Substitutions in a minibinder against a PadR-like regulator

A tyrosine projects from a helix of the target, a PadR-like transcriptional regulator from Pseudonocardia, in a site that also includes basic side chains and an acidic loop. The starting minibinder has 63 residues in three helices. All structures and binding outcomes here come from computation, and none has been measured.

Target sequence: MVYLDQYHSLVPASMLDNPAITSLLGLLVERPLHLYALSKELPRRLDASGLPTGRGSLRNLLVRLHDIGWIELVRPDATDDVATYRTTREGVDELRKRVRSQVEDTSPDHDHFIQAIAYIGLFEAQEACLLLGRRRERLATHLADVTREHARALDGGQPWTHLAEVDYTLSQTAAAIAWLDRTIDRLRS

Starting design: SEDEDEEDFEFLYELNRNSRFFRRVLREFRRRAREDGLEGAPNLARIFFDYFLEEYERKYRRR

A model of the two together, with the target as the first chain:
Amino acid sequence: MVYLDQYHSLVPASMLDNPAITSLLGLLVERPLHLYALSKELPRRLDASGLPTGRGSLRNLLVRLHDIGWIELVRPDATDDVATYRTTREGVDELRKRVRSQVEDTSPDHDHFIQAIAYIGLFEAQEACLLLGRRRERLATHLADVTREHARALDGGQPWTHLAEVDYTLSQTAAAIAWLDRTIDRLRS
Amino acid sequence: SEDEDEEDFEFLYELNRNSRFFRRVLREFRRRAREDGLEGAPNLARIFFDYFLEEYERKYRRR
Repeated sequence: MVYLDQYHSLVPASMLDNPAITSLLGLLVERPLHLYALSKELPRRLDASGLPTGRGSLRNLLVRLHDIGWIELVRPDATDDVATYRTTREGVDELRKRVRSQVEDTSPDHDHFIQAIAYIGLFEAQEACLLLGRRRERLATHLADVTREHARALDGGQPWTHLAEVDYTLSQTAAAIAWLDRTIDRLRS
Repeated sequence: SEDEDEEDFEFLYELNRNSRFFRRVLREFRRRAREDGLEGAPNLARIFFDYFLEEYERKYRRR
């Protein structure tokens, strides 16, 4: 029983788990677009690198998003327009959930945060500051821990070139914290 | 690929065959392709996508 439920939950792993869907839903909130306009606009977004690169794969994703009700055709019967998609109310709700989760997730992979932060404007300033503040706290804790371990390894005689990925991570984390601090200040001003 | 481009054209055509805008763009493209000697080109669907995107951007960006 428990094992069957667990495996059933894992079977529908799909492209809907792709964190770049945030970018697709968000773009279709900004303006309705057809498949081929999406195929040109998505690569321009810093956060869309994980989506299907072929138009056929993007088409299949749009059909699936439509079937679950997150996007819709704007005017399927309009004779002056082409078939275009927009994000539905249910799709905006899903977008908000993804942005909340992705802002708070401090995964070393920046792709999730870049996708989410593009749509931080969906939130009022107070909530945006709260979400960014939670991320800032997590990064600051991580930075302190990694800084201590890095210093200990260097003091222990590790060549710095054996720790280059750690050194890079420290620099990137410090920069992320600085950006968050500035951005929280902007949101409060 | 050329096969994916042809499949995507068929999908776009079926979704938009009642659209006067799409039909006008397709008709104009066919006329220009004849004049430019592009009929039978193996990448004709790709050439159409580029043409269509330019026409779409002109219509929906300018209003």

Each candidate is made from the running best, initially the starting design, and compared with it.

1. Q: Binder Leu15, in helix 1, rests against target Ala83. What does Leu15Gln do? A: It is computed to be favorable and joins the running best. Gln15 lies against target Leu73 and hydrogen-bonds to Tyr85, suggesting that this spot rewards a polar tip. Elsewhere, binder Arg24 gains a salt bridge to target Asp80, while binder Leu12 leaves target Tyr36.

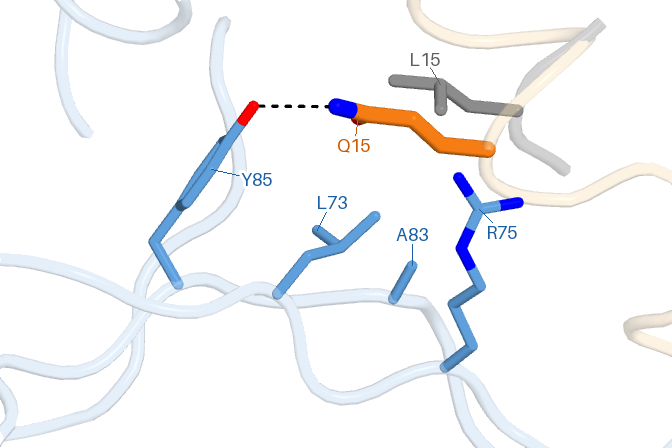
Leu15Gln, with the old side chain gray, the new one orange, and target Leu73, Arg75, Ala83 and Tyr85 blue. These views use one predicted model apiece and draw its polar contacts as dashes; the description keeps to bonds found in a majority of the models.

2. Q: In binder helix 3, Phe52 touches target His34 and Val82, and Leu53 touches target Tyr36 and Ala37. How does Phe52Arg/Leu53Phe fare? A: It is a poorer predicted binder and is dropped. Arg52 finds no lasting partner, Phe53 meets target His34, and binder Tyr56 loses that histidine. Disturbed nonpolar packing is a likely cause, though the two substitutions cannot be judged separately.

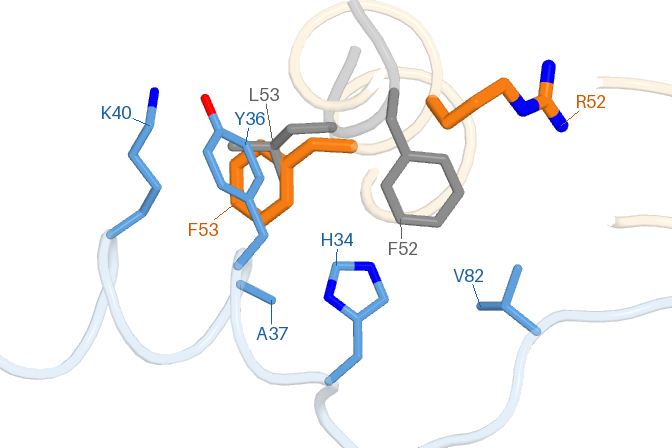
Phe52Arg/Leu53Phe with target His34, Tyr36, Ala37, Lys40 and Val82.

3. Q: Binder Tyr56, in helix 3, lies against target His34 and Val82. What follows from Tyr56Lys? A: It is predicted to be severely damaging, so Tyr56 stays. The binder can no longer be placed reliably on the target. A flexible, positive side chain may be a poor partner for His34.

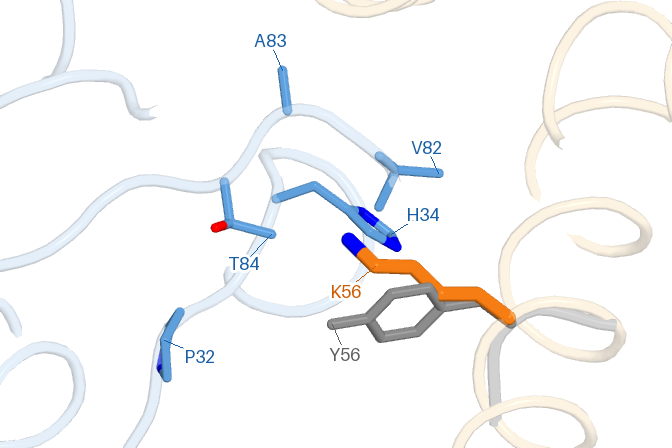
Tyr56Lys laid onto the earlier design's pose, near target His34, Val82 and Thr84.

4. Q: Binder Asp8, in helix 1, touches target Leu35 and forms a salt bridge with Arg59. How does Asp8Ile compare? A: It is computed to be unfavorable and is set aside. Its bound arrangement is uncertain. Isoleucine could suit a leucine neighbor but cannot pair with arginine, so the missing charge probably matters.

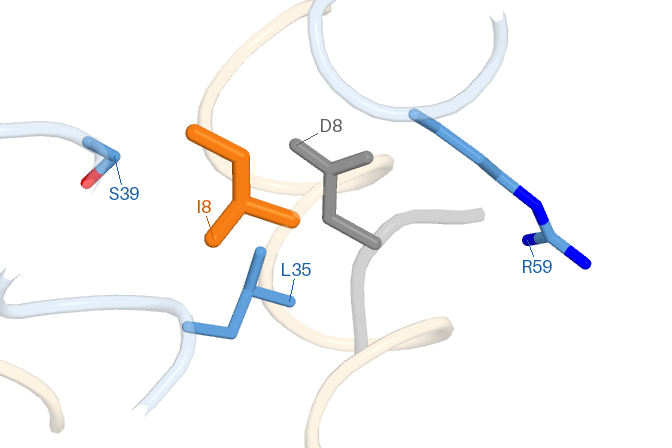
Asp8Ile with target Leu35, Ser39 and Arg59.

5. Q: Binder Ser19, in the loop after helix 1, hydrogen-bonds to the backbone of target Asp81. What is expected of Ser19Pro? A: This candidate is a far poorer predicted binder, and serine remains. No dependable complex emerges. Proline cannot donate a hydrogen bond and restricts the backbone, and either property could spoil the fit between the loops.

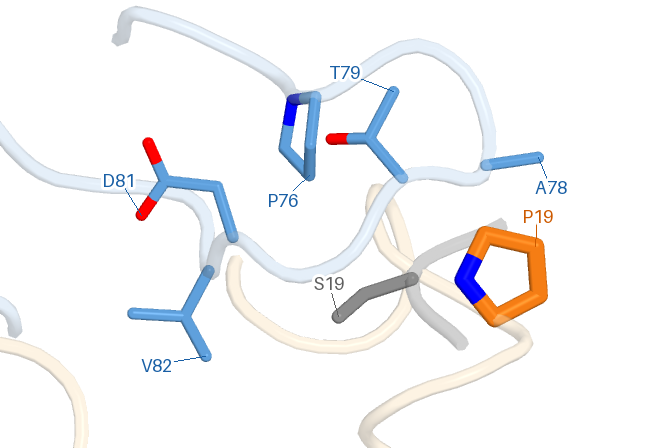
Ser19Pro laid onto the earlier design's pose, near target Thr79, Asp81 and Val82.

6. Q: In binder helix 1, Phe11 contacts target Leu35, Arg59 and Val63, while Gln15 meets target Leu73 and Tyr85. What does Phe11Trp/Gln15Leu do? A: The pair is predicted to be damaging and is not kept. Its placement is unresolved. Leucine gives up the hydrogen bond gained in candidate 1, which plausibly contributes; the effect of the larger tryptophan ring alone is unknown.

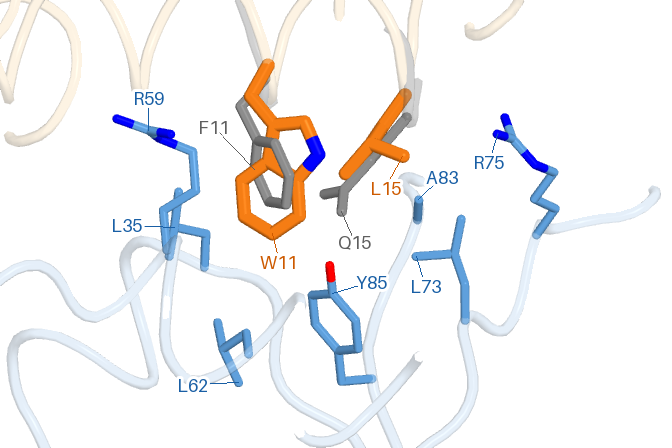
Phe11Trp/Gln15Leu with target Leu35, Arg59, Leu73 and Tyr85.

7. Q: Binder Glu4 and Glu7, early in helix 1, both form salt bridges with target Arg59. How does Glu4Asn/Glu7Pro fare? A: It is computed to be strongly unfavorable, so both glutamates stay. No trustworthy binding geometry is found. Removing negative charge beside Arg59 may be responsible, as may distortion of the helix by proline.

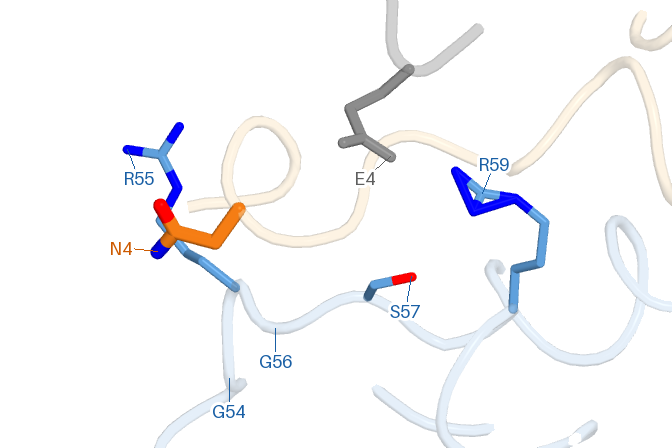
Glu4Asn laid onto the earlier design's pose, near target Arg55, Ser57 and Arg59.

8. Q: Binder Glu14, in helix 1, only grazes target Arg75, and binder Asp36, in helix 2, has no persistent target contact. What comes of Glu14Asp/Asp36Arg? A: It is a far better predicted binder and becomes the running best. Neither new side chain steadily engages the target, so their contacts do not explain the gain. Elsewhere, binder Leu12 and Phe48 settle against target Tyr36 and binder Phe49 against target Ser39, while binder Asp50 loses its hydrogen bond to Tyr36. The effect may be indirect and cannot be assigned to either substitution.

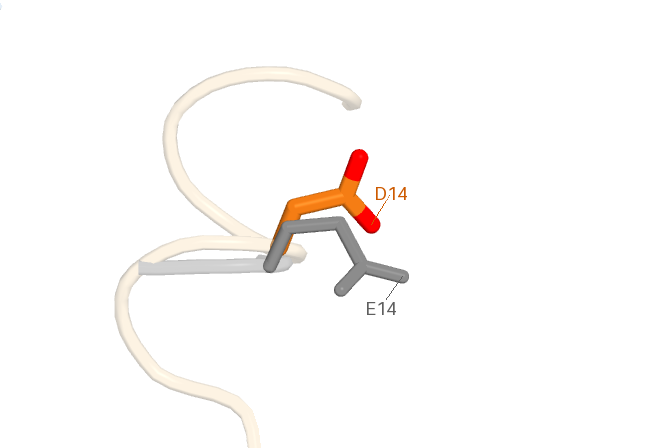
Glu14Asp, with no target residue close enough to be drawn.

9. Q: Binder Gln15 touches target Leu73 and hydrogen-bonds to Tyr85. What does Gln15Met do? A: It is predicted to be highly damaging, and glutamine is retained. The complex is too uncertain for contacts to be read. Methionine has similar reach but no amide; since leucine also ranks below glutamine, hydrogen bonding seems to be what this position rewards.

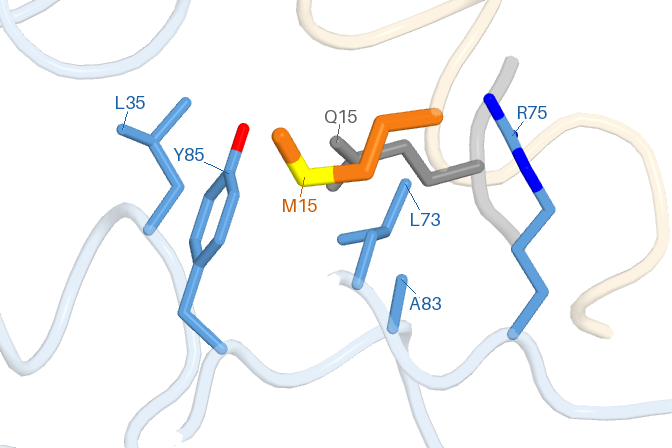
Gln15Met with target Leu73, Arg75, Ala83 and Tyr85.

10. Q: Binder Asn16, in helix 1, touches target Val82 and hydrogen-bonds to the backbone of Ala83. How does Asn16Leu compare? A: It is a much poorer predicted binder and is discarded. It has no well-defined position on the target. Leucine is similar in size but would probably leave the target's backbone without its polar partner.

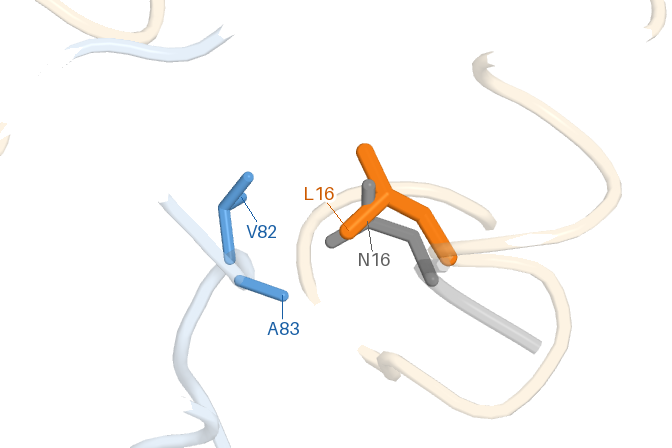
Asn16Leu with target Val82 and Ala83.

11. Q: The ring of binder Tyr56 sits against target His34 and Val82. What happens with Tyr56His? A: The substitution is computed to be unfavorable and is not carried forward. His56 keeps Val82 and hydrogen-bonds to target Asp81, but leaves His34. The packing gained in candidate 8 also disappears, and the new bond apparently does not make up for these losses.

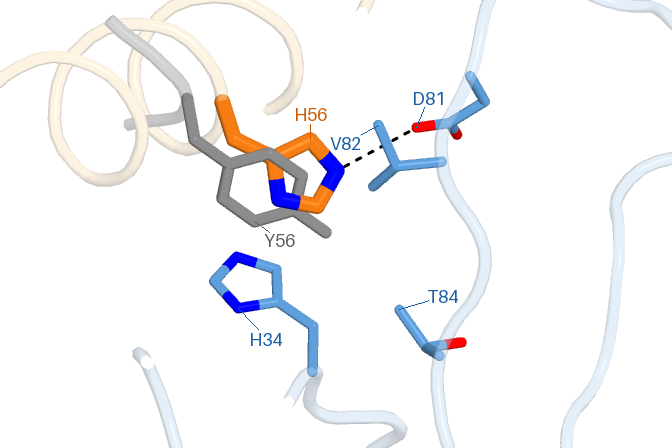
Tyr56His with target His34, Asp81, Val82 and Thr84.

12. Q: Binder Tyr56 still contacts target His34 and Val82. How does Tyr56Glu fare? A: It is predicted to be tolerated, ranking about level with the running best, which keeps tyrosine. Glu56 touches and hydrogen-bonds to His34, though it sits near the like charge of target Asp81. Taken with the lysine and histidine results, this suggests that engaging His34 matters more than having a ring.

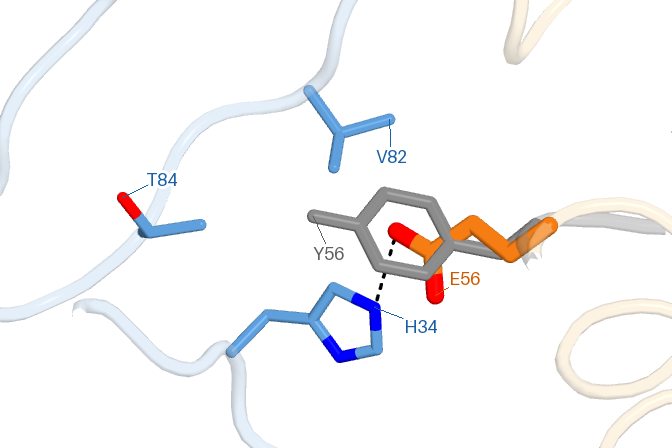
Tyr56Glu with target His34, Val82 and Thr84.

13. Q: Binder Glu4 forms a salt bridge with target Arg59. What does Glu4Trp do? A: It is computed to be very unfavorable, so Glu4 stays. No reliable bound structure results. This position now proves sensitive on its own, probably through the lost charge, although tryptophan's bulk may contribute.

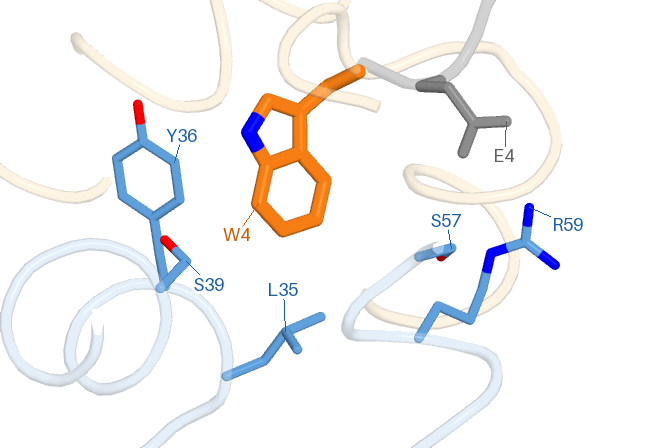
Glu4Trp with target Leu35, Tyr36, Ser57 and Arg59.

14. Q: Binder Asp8 rests on target Leu35 and pairs with Arg59. What is expected of Asp8Tyr? A: The candidate is a far poorer predicted binder and is dropped. How it would sit is unclear. Like isoleucine, tyrosine removes the charge, and its greater size may explain the larger penalty.

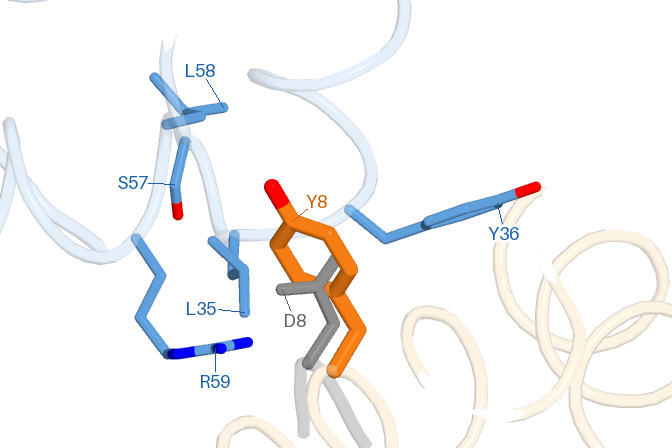
Asp8Tyr with target Leu35, Tyr36, Leu58 and Arg59.

15. Q: Binder Leu12, within helix 1, leans on target Tyr36. What follows from Leu12Pro? A: It is predicted to be severely damaging, and leucine remains. The binder finds no convincing placement. Candidate 1 improves despite losing this contact, so disruption of the helix by proline is the likelier cause.

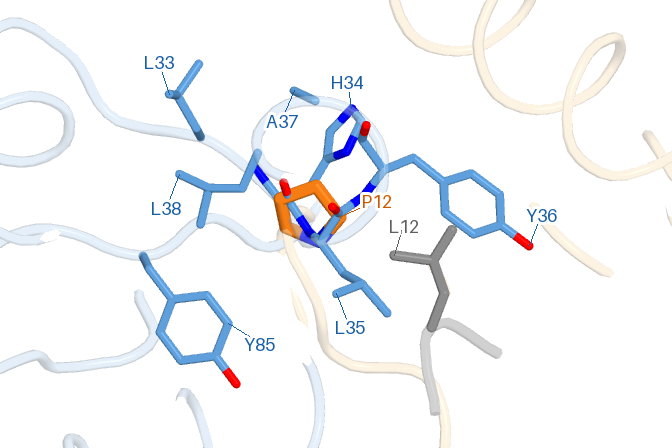
Leu12Pro laid onto the earlier design's pose, near target His34, Leu35 and Tyr36.

The best design overall is candidate 8, which carries Glu14Asp/Leu15Gln/Asp36Arg. It is a far better predicted binder than the start, and its interface is modelled with confidence.

Final design: SEDEDEEDFEFLYDQNRNSRFFRRVLREFRRRARERGLEGAPNLARIFFDYFLEEYERKYRRR

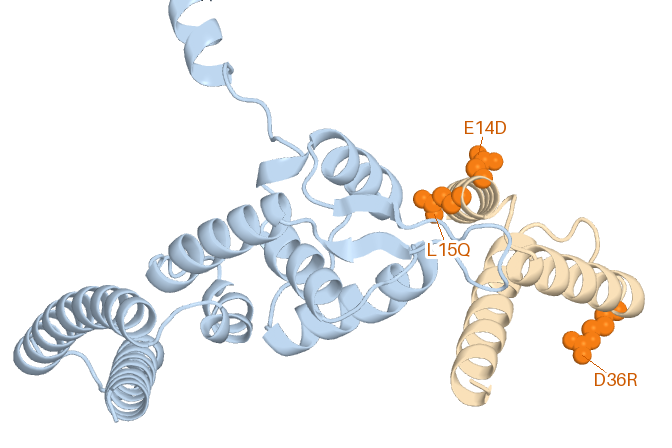
The final complex, with the target pale blue, the binder pale orange, and the side chains that differ from the start as orange spheres.

The predictions favor an unbroken first helix with acidic side chains at binder positions 4, 7 and 8 around target Arg59, although position 7 is never varied alone. Beside them, binder Phe11 covers target Leu35 and Val63. They also favor hydrogen-bonding side chains further along: Gln15 for target Tyr85, Asn16 for the backbone of target Ala83, and Ser19 for the backbone of target Asp81.

In the final model, the nonpolar binder residues Leu12, Phe48, Phe49, Phe52 and Leu53 surround target Tyr36, and position 56 does best with tyrosine or glutamate against target His34. The predictions argue against replacing the acids at 4 and 8 or the amides at 15 and 16 with aliphatic or aromatic groups, against lysine at 56 or the Phe52Arg/Leu53Phe pair, and against proline in helix 1 or the loop that follows it.